Design review: a nanobody against a CATRA-associated small protein

The target is the CATRA-Associated Small Protein domain-containing protein from Saccharothrix sp. NRRL B-16348.

Target sequence: MVTADRIDAELIEDARAVLDDIVSWKLVPPRWDVVAAFLRNLLAALDTDDAEGFRDAVLELELTGPARYTRVGHAEATVTSARDDVLELVGAVVDGLDVDRSLSEDTAEGHD

Starting nanobody, numbered sequentially along the chain: QVQLVESGGGLVQAGGSLRLSCAASGRPISRYPMAWFRQAPGKEREFVAAVSRGGSTYYADSVKGRFTISRDNAKNTVFLQMNSLKPEDTAVYYCAATLATPRLSLSSIYIYWGQGTQVTVSS

Computed backbone of the complex, before any changes:
Amino acid sequence: MVTADRIDAELIEDARAVLDDIVSWKLVPPRWDVVAAFLRNLLAALDTDDAEGFRDAVLELELTGPARYTRVGHAEATVTSARDDVLELVGAVVDGLDVDRSLSEDTAEGHD
Amino acid sequence: QVQLVESGGGLVQAGGSLRLSCAASGRPISRYPMAWFRQAPGKEREFVAAVSRGGSTYYADSVKGRFTISRDNAKNTVFLQMNSLKPEDTAVYYCAATLATPRLSLSSIYIYWGQGTQVTVSS
């Protein structure tokens, strides 16, 4: 009854897969800015239950990764692992996807 | 869909006080850690203060003891009380919201932003 912009289980699994991959990526720093922007889009889409925006962000993230990205020619740019802001965004999306927080190991002794 | 609107900025003499407000609409702010950032001309946006969903507060060293962030979930509003203002506090102040934790000082994790309110502190 809502506007029916639901994010289905298959789309969630696609998101989980790319989020898991991101933590091992090596990219040049400008590319990490692109990843962060798509992660913000993904998080906002999840927050507002925007299935089209969610799907688009997952696809863009998949296309940004090193498996699809080939650098040709100059290699002056040094690749790095994910920055802290990227990792915080990944964590936020993962937390939002995990609606069953009772399994999240009650976790924090500072138990939030 | 989430909209943040700041108000309360203006011109004030050094040593004075201002209180900024950030009114949210579209969704309850109880869902989000909230923060204030500021940007002076020609500088990068810098963290000022944040408040978690549970009410824990965090401050940049340059404002600690002078500024107080608070949230009122019932009014869907975040406040920044700024006391003992200095000319170096002159900037556009932005309210922002995220779903990420714990590093609330990182501007790049914030997904909703207001348009900003100008604070000018004259000497």

Every structure and outcome here is a computed prediction, and none comes from an experiment.

1. The first round edits the binder from L to Y at position 99, in CDR3, and predicted binding worsens. In the starting design, L99 rests against the target's L43 and D47. The variant cannot be placed reliably, so its contacts are unknown, but a larger ring with a polar tip may fit poorly beside the target's leucine. The starting design remains the running best.

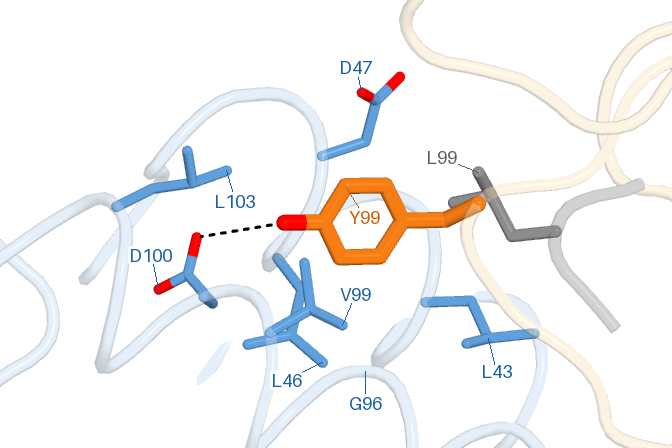
L to Y at position 99, with the old side chain gray, the new one orange, and target residues including L43, L46 and D47 blue. Dashes in these pictures mark polar contacts in a single prediction; the description keeps to bonds found in a majority of the models.

2. Editing T to I at position 101 and Y to S at position 110, both within CDR3, strongly disfavors predicted binding. Beforehand, T101 only grazes the target's E88, as Y110 does its R40, and afterwards no dependable pose emerges. Such marginal contacts do not explain the loss, though either residue might support the loop's shape. Both edits are dropped.

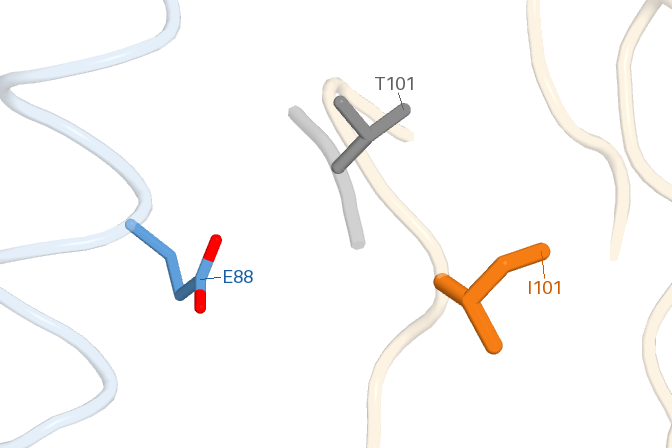
T to I at position 101 beside target E88, with the variant laid onto the earlier design's pose.

3. With S to R at position 108 and I to N at position 109, binding is expected to be severely compromised. In CDR3, S108 hydrogen bonds to the target's D85 and, through its backbone, to the target's R40, while I109 lies against target D85 and L89. The new arrangement is uncertain. Arginine may be crowded or repelled near R40, and asparagine may forfeit nonpolar packing. Neither is kept.

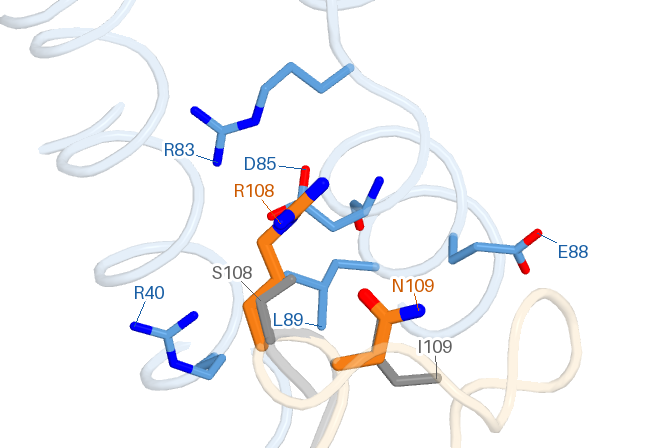
S to R at position 108 and I to N at position 109, overlaid on the earlier pose near target R40, D85 and L89.

4. In silico, R to L at position 103 with I to H at position 109 should lower affinity sharply. R103, in CDR3, forms salt bridges with the target's D84 and E88, which leucine cannot make. Histidine puts a polar ring where isoleucine meets the target's D85 and L89. With no trustworthy pose and two edits at once, the cause stays open, and the running best is unchanged.

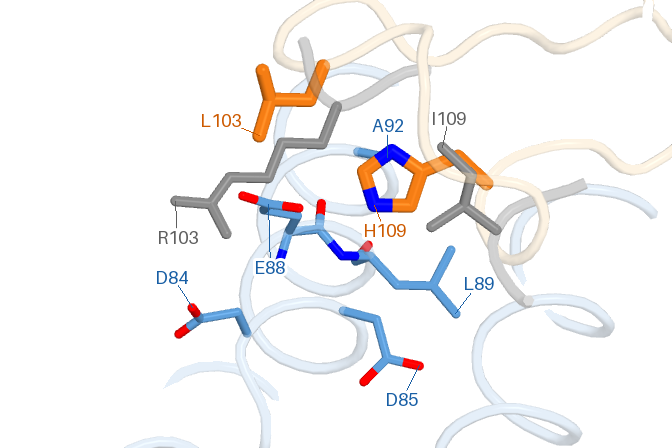
R to L at position 103 and I to H at position 109, with target D84, D85, E88 and L89.

5. On a computed pass, L to F at position 99 seems to hurt binding. Whether phenylalanine keeps leucine's contacts with the target's L43 and D47 is unresolved. It lacks tyrosine's hydroxyl yet also loses, which suggests that the bulk or flat shape of the ring is the shared problem. L99 stays.

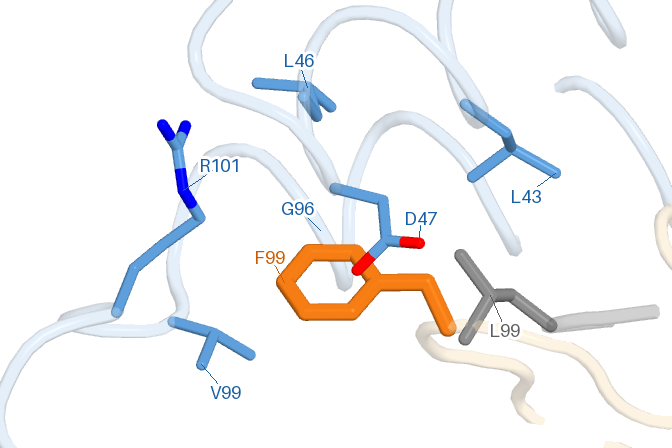
L to F at position 99, among target residues including L43, L46 and D47.

6. This round pairs R to Q at position 27 with Y to H at position 32, and modelled binding worsens. Both original CDR1 residues engage the target's D47: R27 makes a salt bridge and a hydrogen bond to its backbone, while Y32 leans on it and hydrogen bonds to it. The variant has no settled placement. Glutamine's lack of charge or histidine's shorter reach could be responsible, and both are discarded.

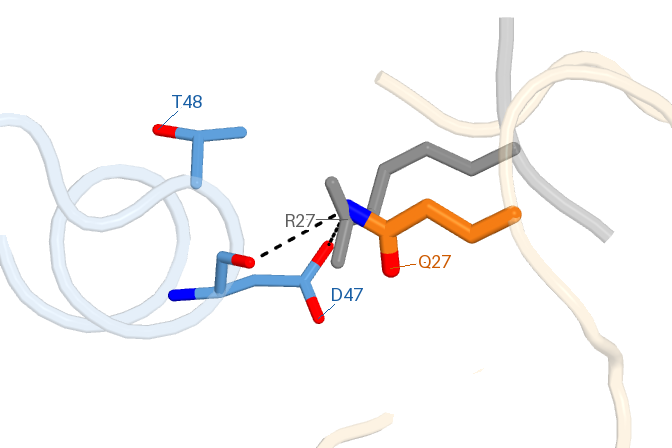
R to Q at position 27, beside target D47 and T48.

7. Within CDR3, L to Y at position 99 plus S to D at position 108 strongly disfavors binding in the prediction. The old contacts, L99 with target L43 and D47 and S108 with target R40 and D85, give way to an uncertain pose. The loss exceeds that from tyrosine alone, so aspartate probably adds harm, perhaps by bringing a negative charge next to D85. The starting design stands.

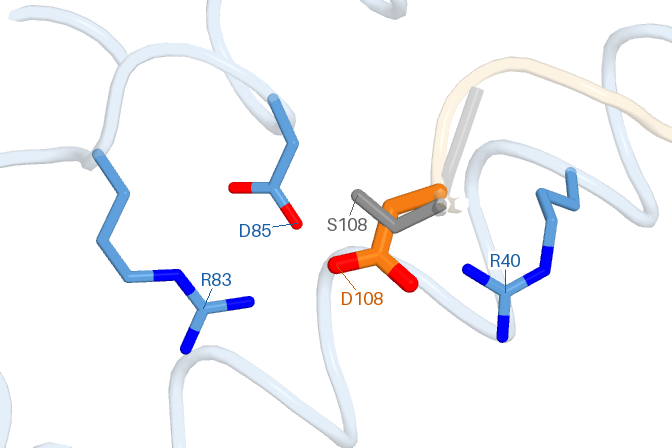
S to D at position 108, superimposed on the earlier pose with target R40, R83 and D85.

8. With R to N at position 103 and S to G at position 108, binding is expected to improve. N103 gives up the salt bridges to target D84 and E88 and only brushes E88. G108 loses serine's contacts with target D85 but keeps the backbone hydrogen bond to target R40. Elsewhere, the binder's I111 gains the target's A44, while its A100 and Y112 stop pressing against target E88 and D47, respectively. These mostly lost contacts do not explain the gain, although smaller side chains may let the loop settle differently. Neither edit can be credited alone, and both enter the running best.

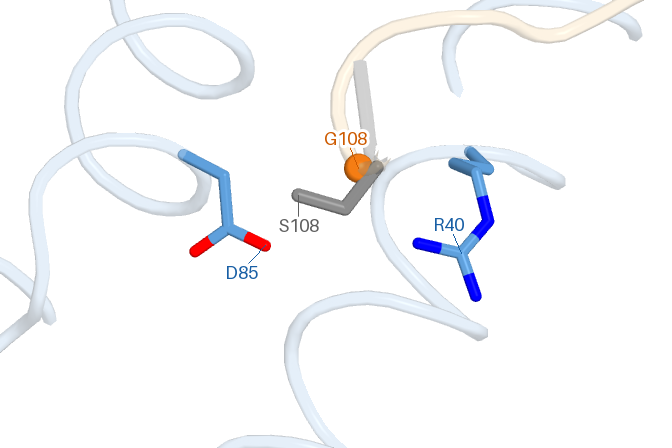
S to G at position 108, with target R40 and D85.

9. In silico, Y to R at position 32 should greatly lower affinity. Y32 offers the target's D47 both a hydrogen bond and a surface to rest against, and the arginine variant yields no reliable complex. A positive charge looks attractive beside aspartate, but the binder's R27 and R31 already pair with D47, so another may crowd them while sacrificing the ring. Y32 is retained.

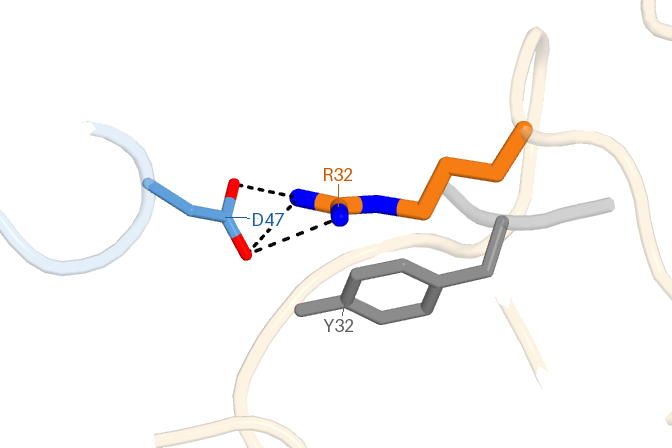
Y to R at position 32, next to target D47.

10. A computed look at Y to D at position 110 suggests that it hurts binding badly. Y110 makes only glancing contact with the target's R40, and aspartate's placement is undetermined, so the contacts leave this unexplained. Both variants that remove this tyrosine fare much worse, consistent with a ring that helps organize CDR3. The edit is dropped.

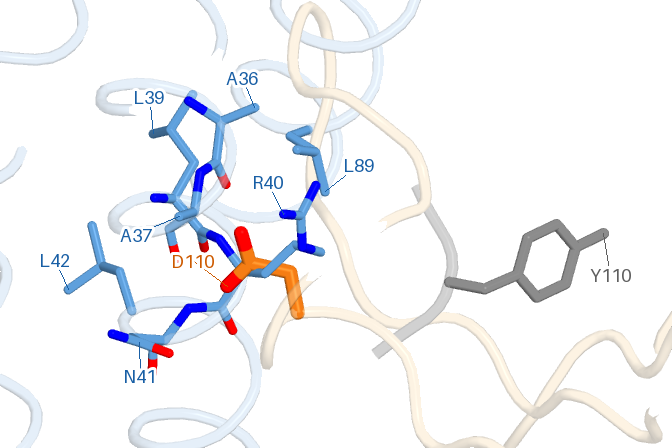
Y to D at position 110, laid onto the earlier pose near target A37, R40 and N41.

11. The edits here are L to K at position 106 and G to Y at position 108, and predicted binding worsens greatly. L106, in CDR3, lies across the target's D84 and D85, and G108 bonds through its backbone to the target's R40. No credible pose follows. Lysine might seem suited to those acids, but it may pack less well, or tyrosine may obstruct the backbone's approach. Neither carries forward.

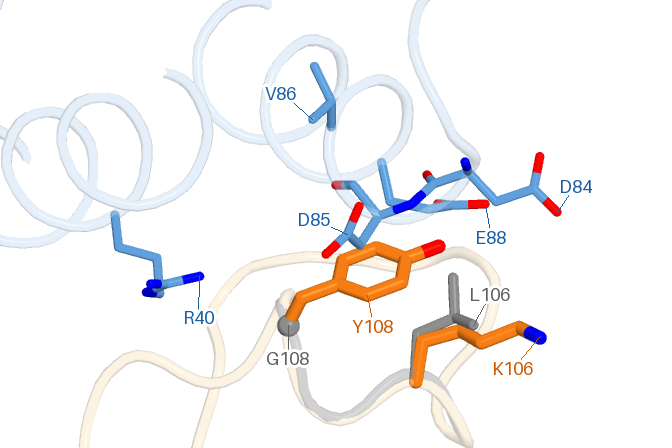
L to K at position 106 and G to Y at position 108, overlaid on the earlier pose with target R40, D84 and D85.

12. Editing P to S at position 102 and I to Y at position 111, within CDR3, heavily disfavors modelled binding. P102 sits against the target's E88, and I111 nestles among its R40, L43 and A44. The new contacts cannot be read with confidence. Tyrosine may be too large for that patch of helix, or serine may loosen the loop. The round 8 design remains the running best.

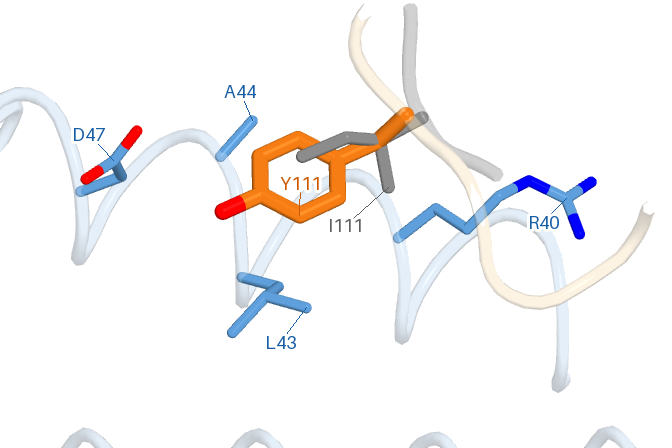
I to Y at position 111, with target R40, L43, A44 and D47.

13. With Y to H at position 32 and L to M at position 106, binding is predicted to be badly compromised. At stake are Y32's hydrogen bond and packing with target D47 and L106's fit against target D84 and D85; the variant's pose is unclear. Histidine at position 32 appears in a second losing pair, which casts suspicion on it without clearing the more flexible methionine. Both are set aside.

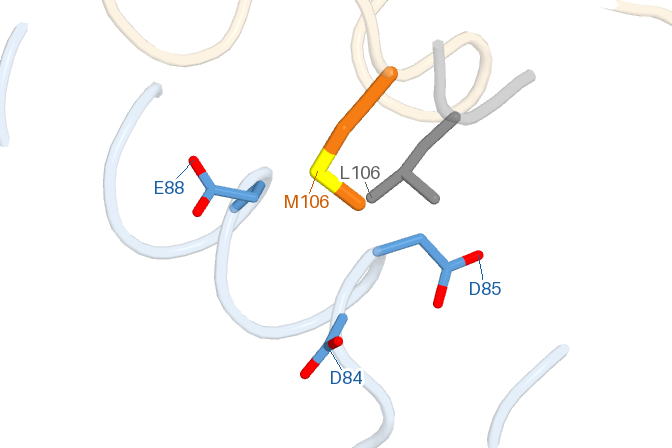
L to M at position 106, near target D84, D85 and E88.

14. In silico, P to L at position 102 should raise affinity substantially. Leucine only skims the target's E88, which proline rests against, so its own contact does not account for the gain. However, the binder's N103 now hydrogen bonds to and lies against E88, and its R27 adds packing with target D47, while its I109 leaves target L89. Removing proline's backbone constraint plausibly lets CDR3 present N103 better. The edit joins the running best.

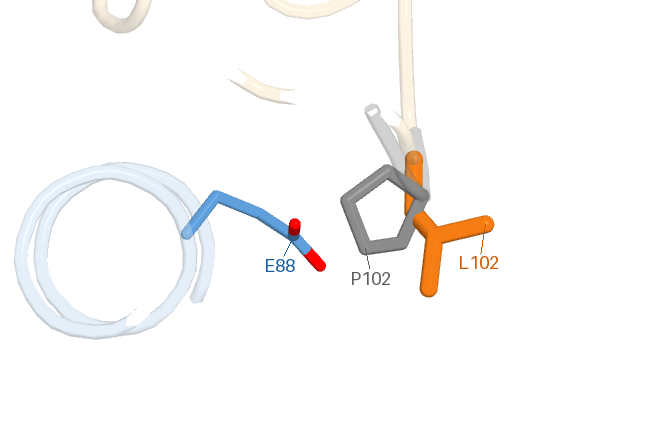
P to L at position 102, beside target E88.

15. Computed on this new background, L to Y at position 99 seems to hurt binding severely. Tyrosine keeps leucine's contact with the target's L43 but loses the one with D47, and the binder's I109 regaining target L89 does not compensate. As in rounds 1 and 5, an aromatic ring appears to fit this site less well than leucine, which stays.

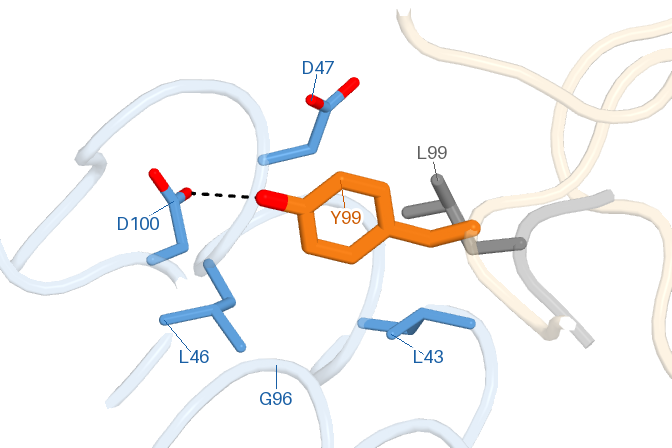
L to Y at position 99, with target residues including L43, L46 and D47.

16. This round tests Y to A at position 112, and predicted binding worsens sharply. Y112, at the end of CDR3, covers the target's A44 and hydrogen bonds to its D47. The variant cannot be positioned with confidence, but alanine has neither the ring nor the hydroxyl, so it probably gives up both interactions. Y112 is kept.

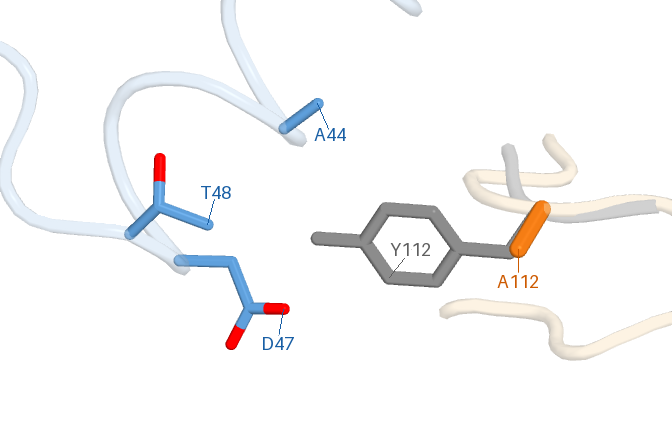
Y to A at position 112, superimposed on the earlier pose with target A44, D47 and T48.

17. R to G at position 31 in CDR1, together with L to Y at position 106 in CDR3, strongly disfavors computed binding. Glycine cannot make R31's salt bridge to the target's D47, and tyrosine brings a broad ring to where L106 meets the target's D84 and D85. No firm pose results, and either lost charge or added bulk could be the cause. Both edits are dropped.

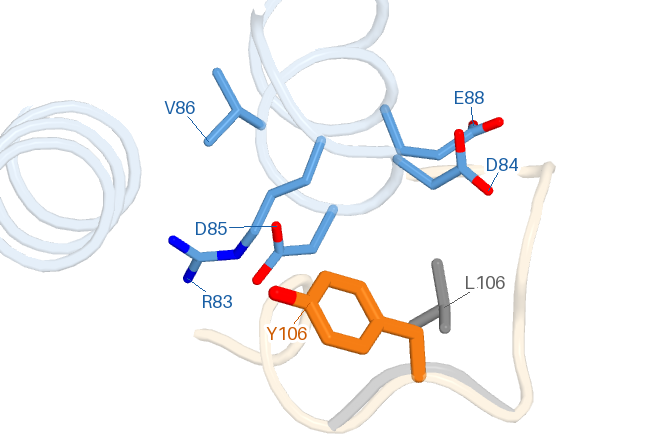
L to Y at position 106, laid onto the earlier pose near target D84, D85 and E88.

18. With L to I at position 106 and I to M at position 109, binding is expected to suffer greatly. In the running best, L106 contacts target D84 and D85, and I109 contacts target D85 and E88. Both replacements remain nonpolar, yet the complex becomes uncertain, suggesting that exact side-chain shape matters at one or both positions. Neither is adopted.

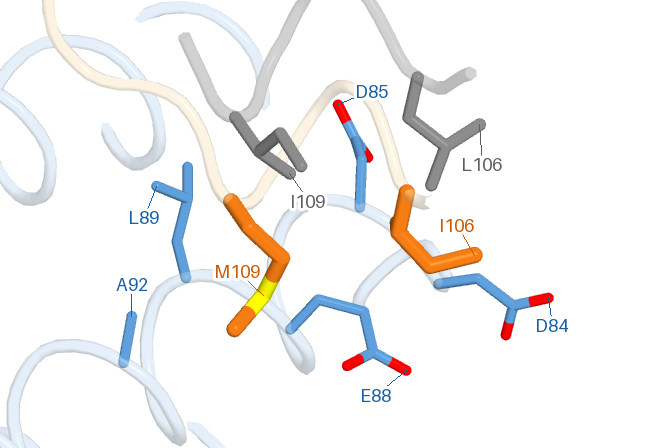
L to I at position 106 and I to M at position 109, with target D84, D85, E88 and L89.

19. In silico, L to N at position 102 with L to H at position 106 should lower affinity. N102 makes a backbone hydrogen bond to the target's E88, which L102 scarcely reaches, but H106 retains only a trace of leucine's contact with target D84 and D85. The lost packing may outweigh the new bond, though the edits are not separated. The running best is unchanged.

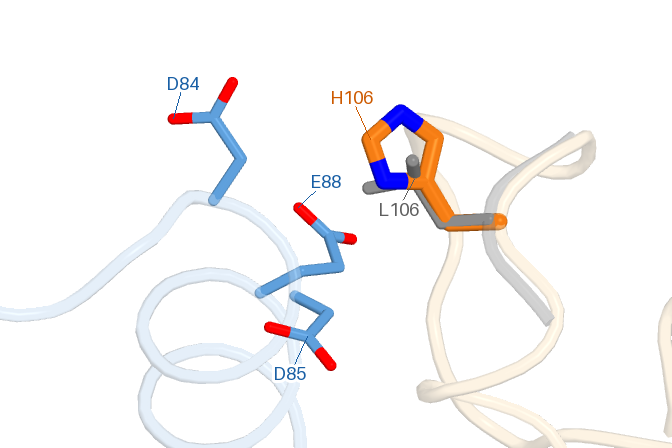
L to H at position 106, beside target D84, D85 and E88.

The best design overall is the one from round 14, carrying P to L at position 102, R to N at position 103 and S to G at position 108. It is predicted to bind far better than the start, and its interface is modelled with confidence.

Final sequence: QVQLVESGGGLVQAGGSLRLSCAASGRPISRYPMAWFRQAPGKEREFVAAVSRGGSTYYADSVKGRFTISRDNAKNTVFLQMNSLKPEDTAVYYCAATLATLNLSLSGIYIYWGQGTQVTVSS

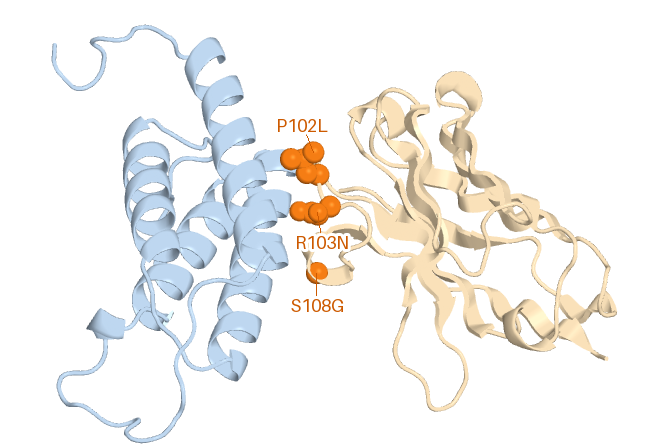
The whole final complex, with the target pale blue, the binder pale orange, and the side chains that differ from the start as orange spheres.

The predictions favor a binder that engages two helical stretches of this target. On the first, the target's D47 is the polar anchor, met by positive charges at binder positions 27 and 31 and hydrogen-bonding tyrosines at 32 and 112. Next to it, the target's L43 and A44 suit branched aliphatic side chains, supplied by the binder's L99 and I111. The target's R40 bonds to the backbone at binder position 108, where serine and glycine both work and every larger residue tried belongs to a losing pair.

On the second stretch, the target's D84, D85 and E88 are acidic, yet the best design makes no salt bridge to them. The predictions favor close packing by the binder's L106 and I109, a neutral hydrogen-bonding N103, and leucine over proline at position 102. Only that last gain is isolated, since N103 and G108 arrive together.

The predictions argue against aromatic rings at binder position 99, arginine at 32, and stripping the ring from 112 or from 110, even though Y110 hardly meets the target. They also counsel caution at 106, 109 and 111, where every replacement tried accompanies a loss, though always alongside another edit.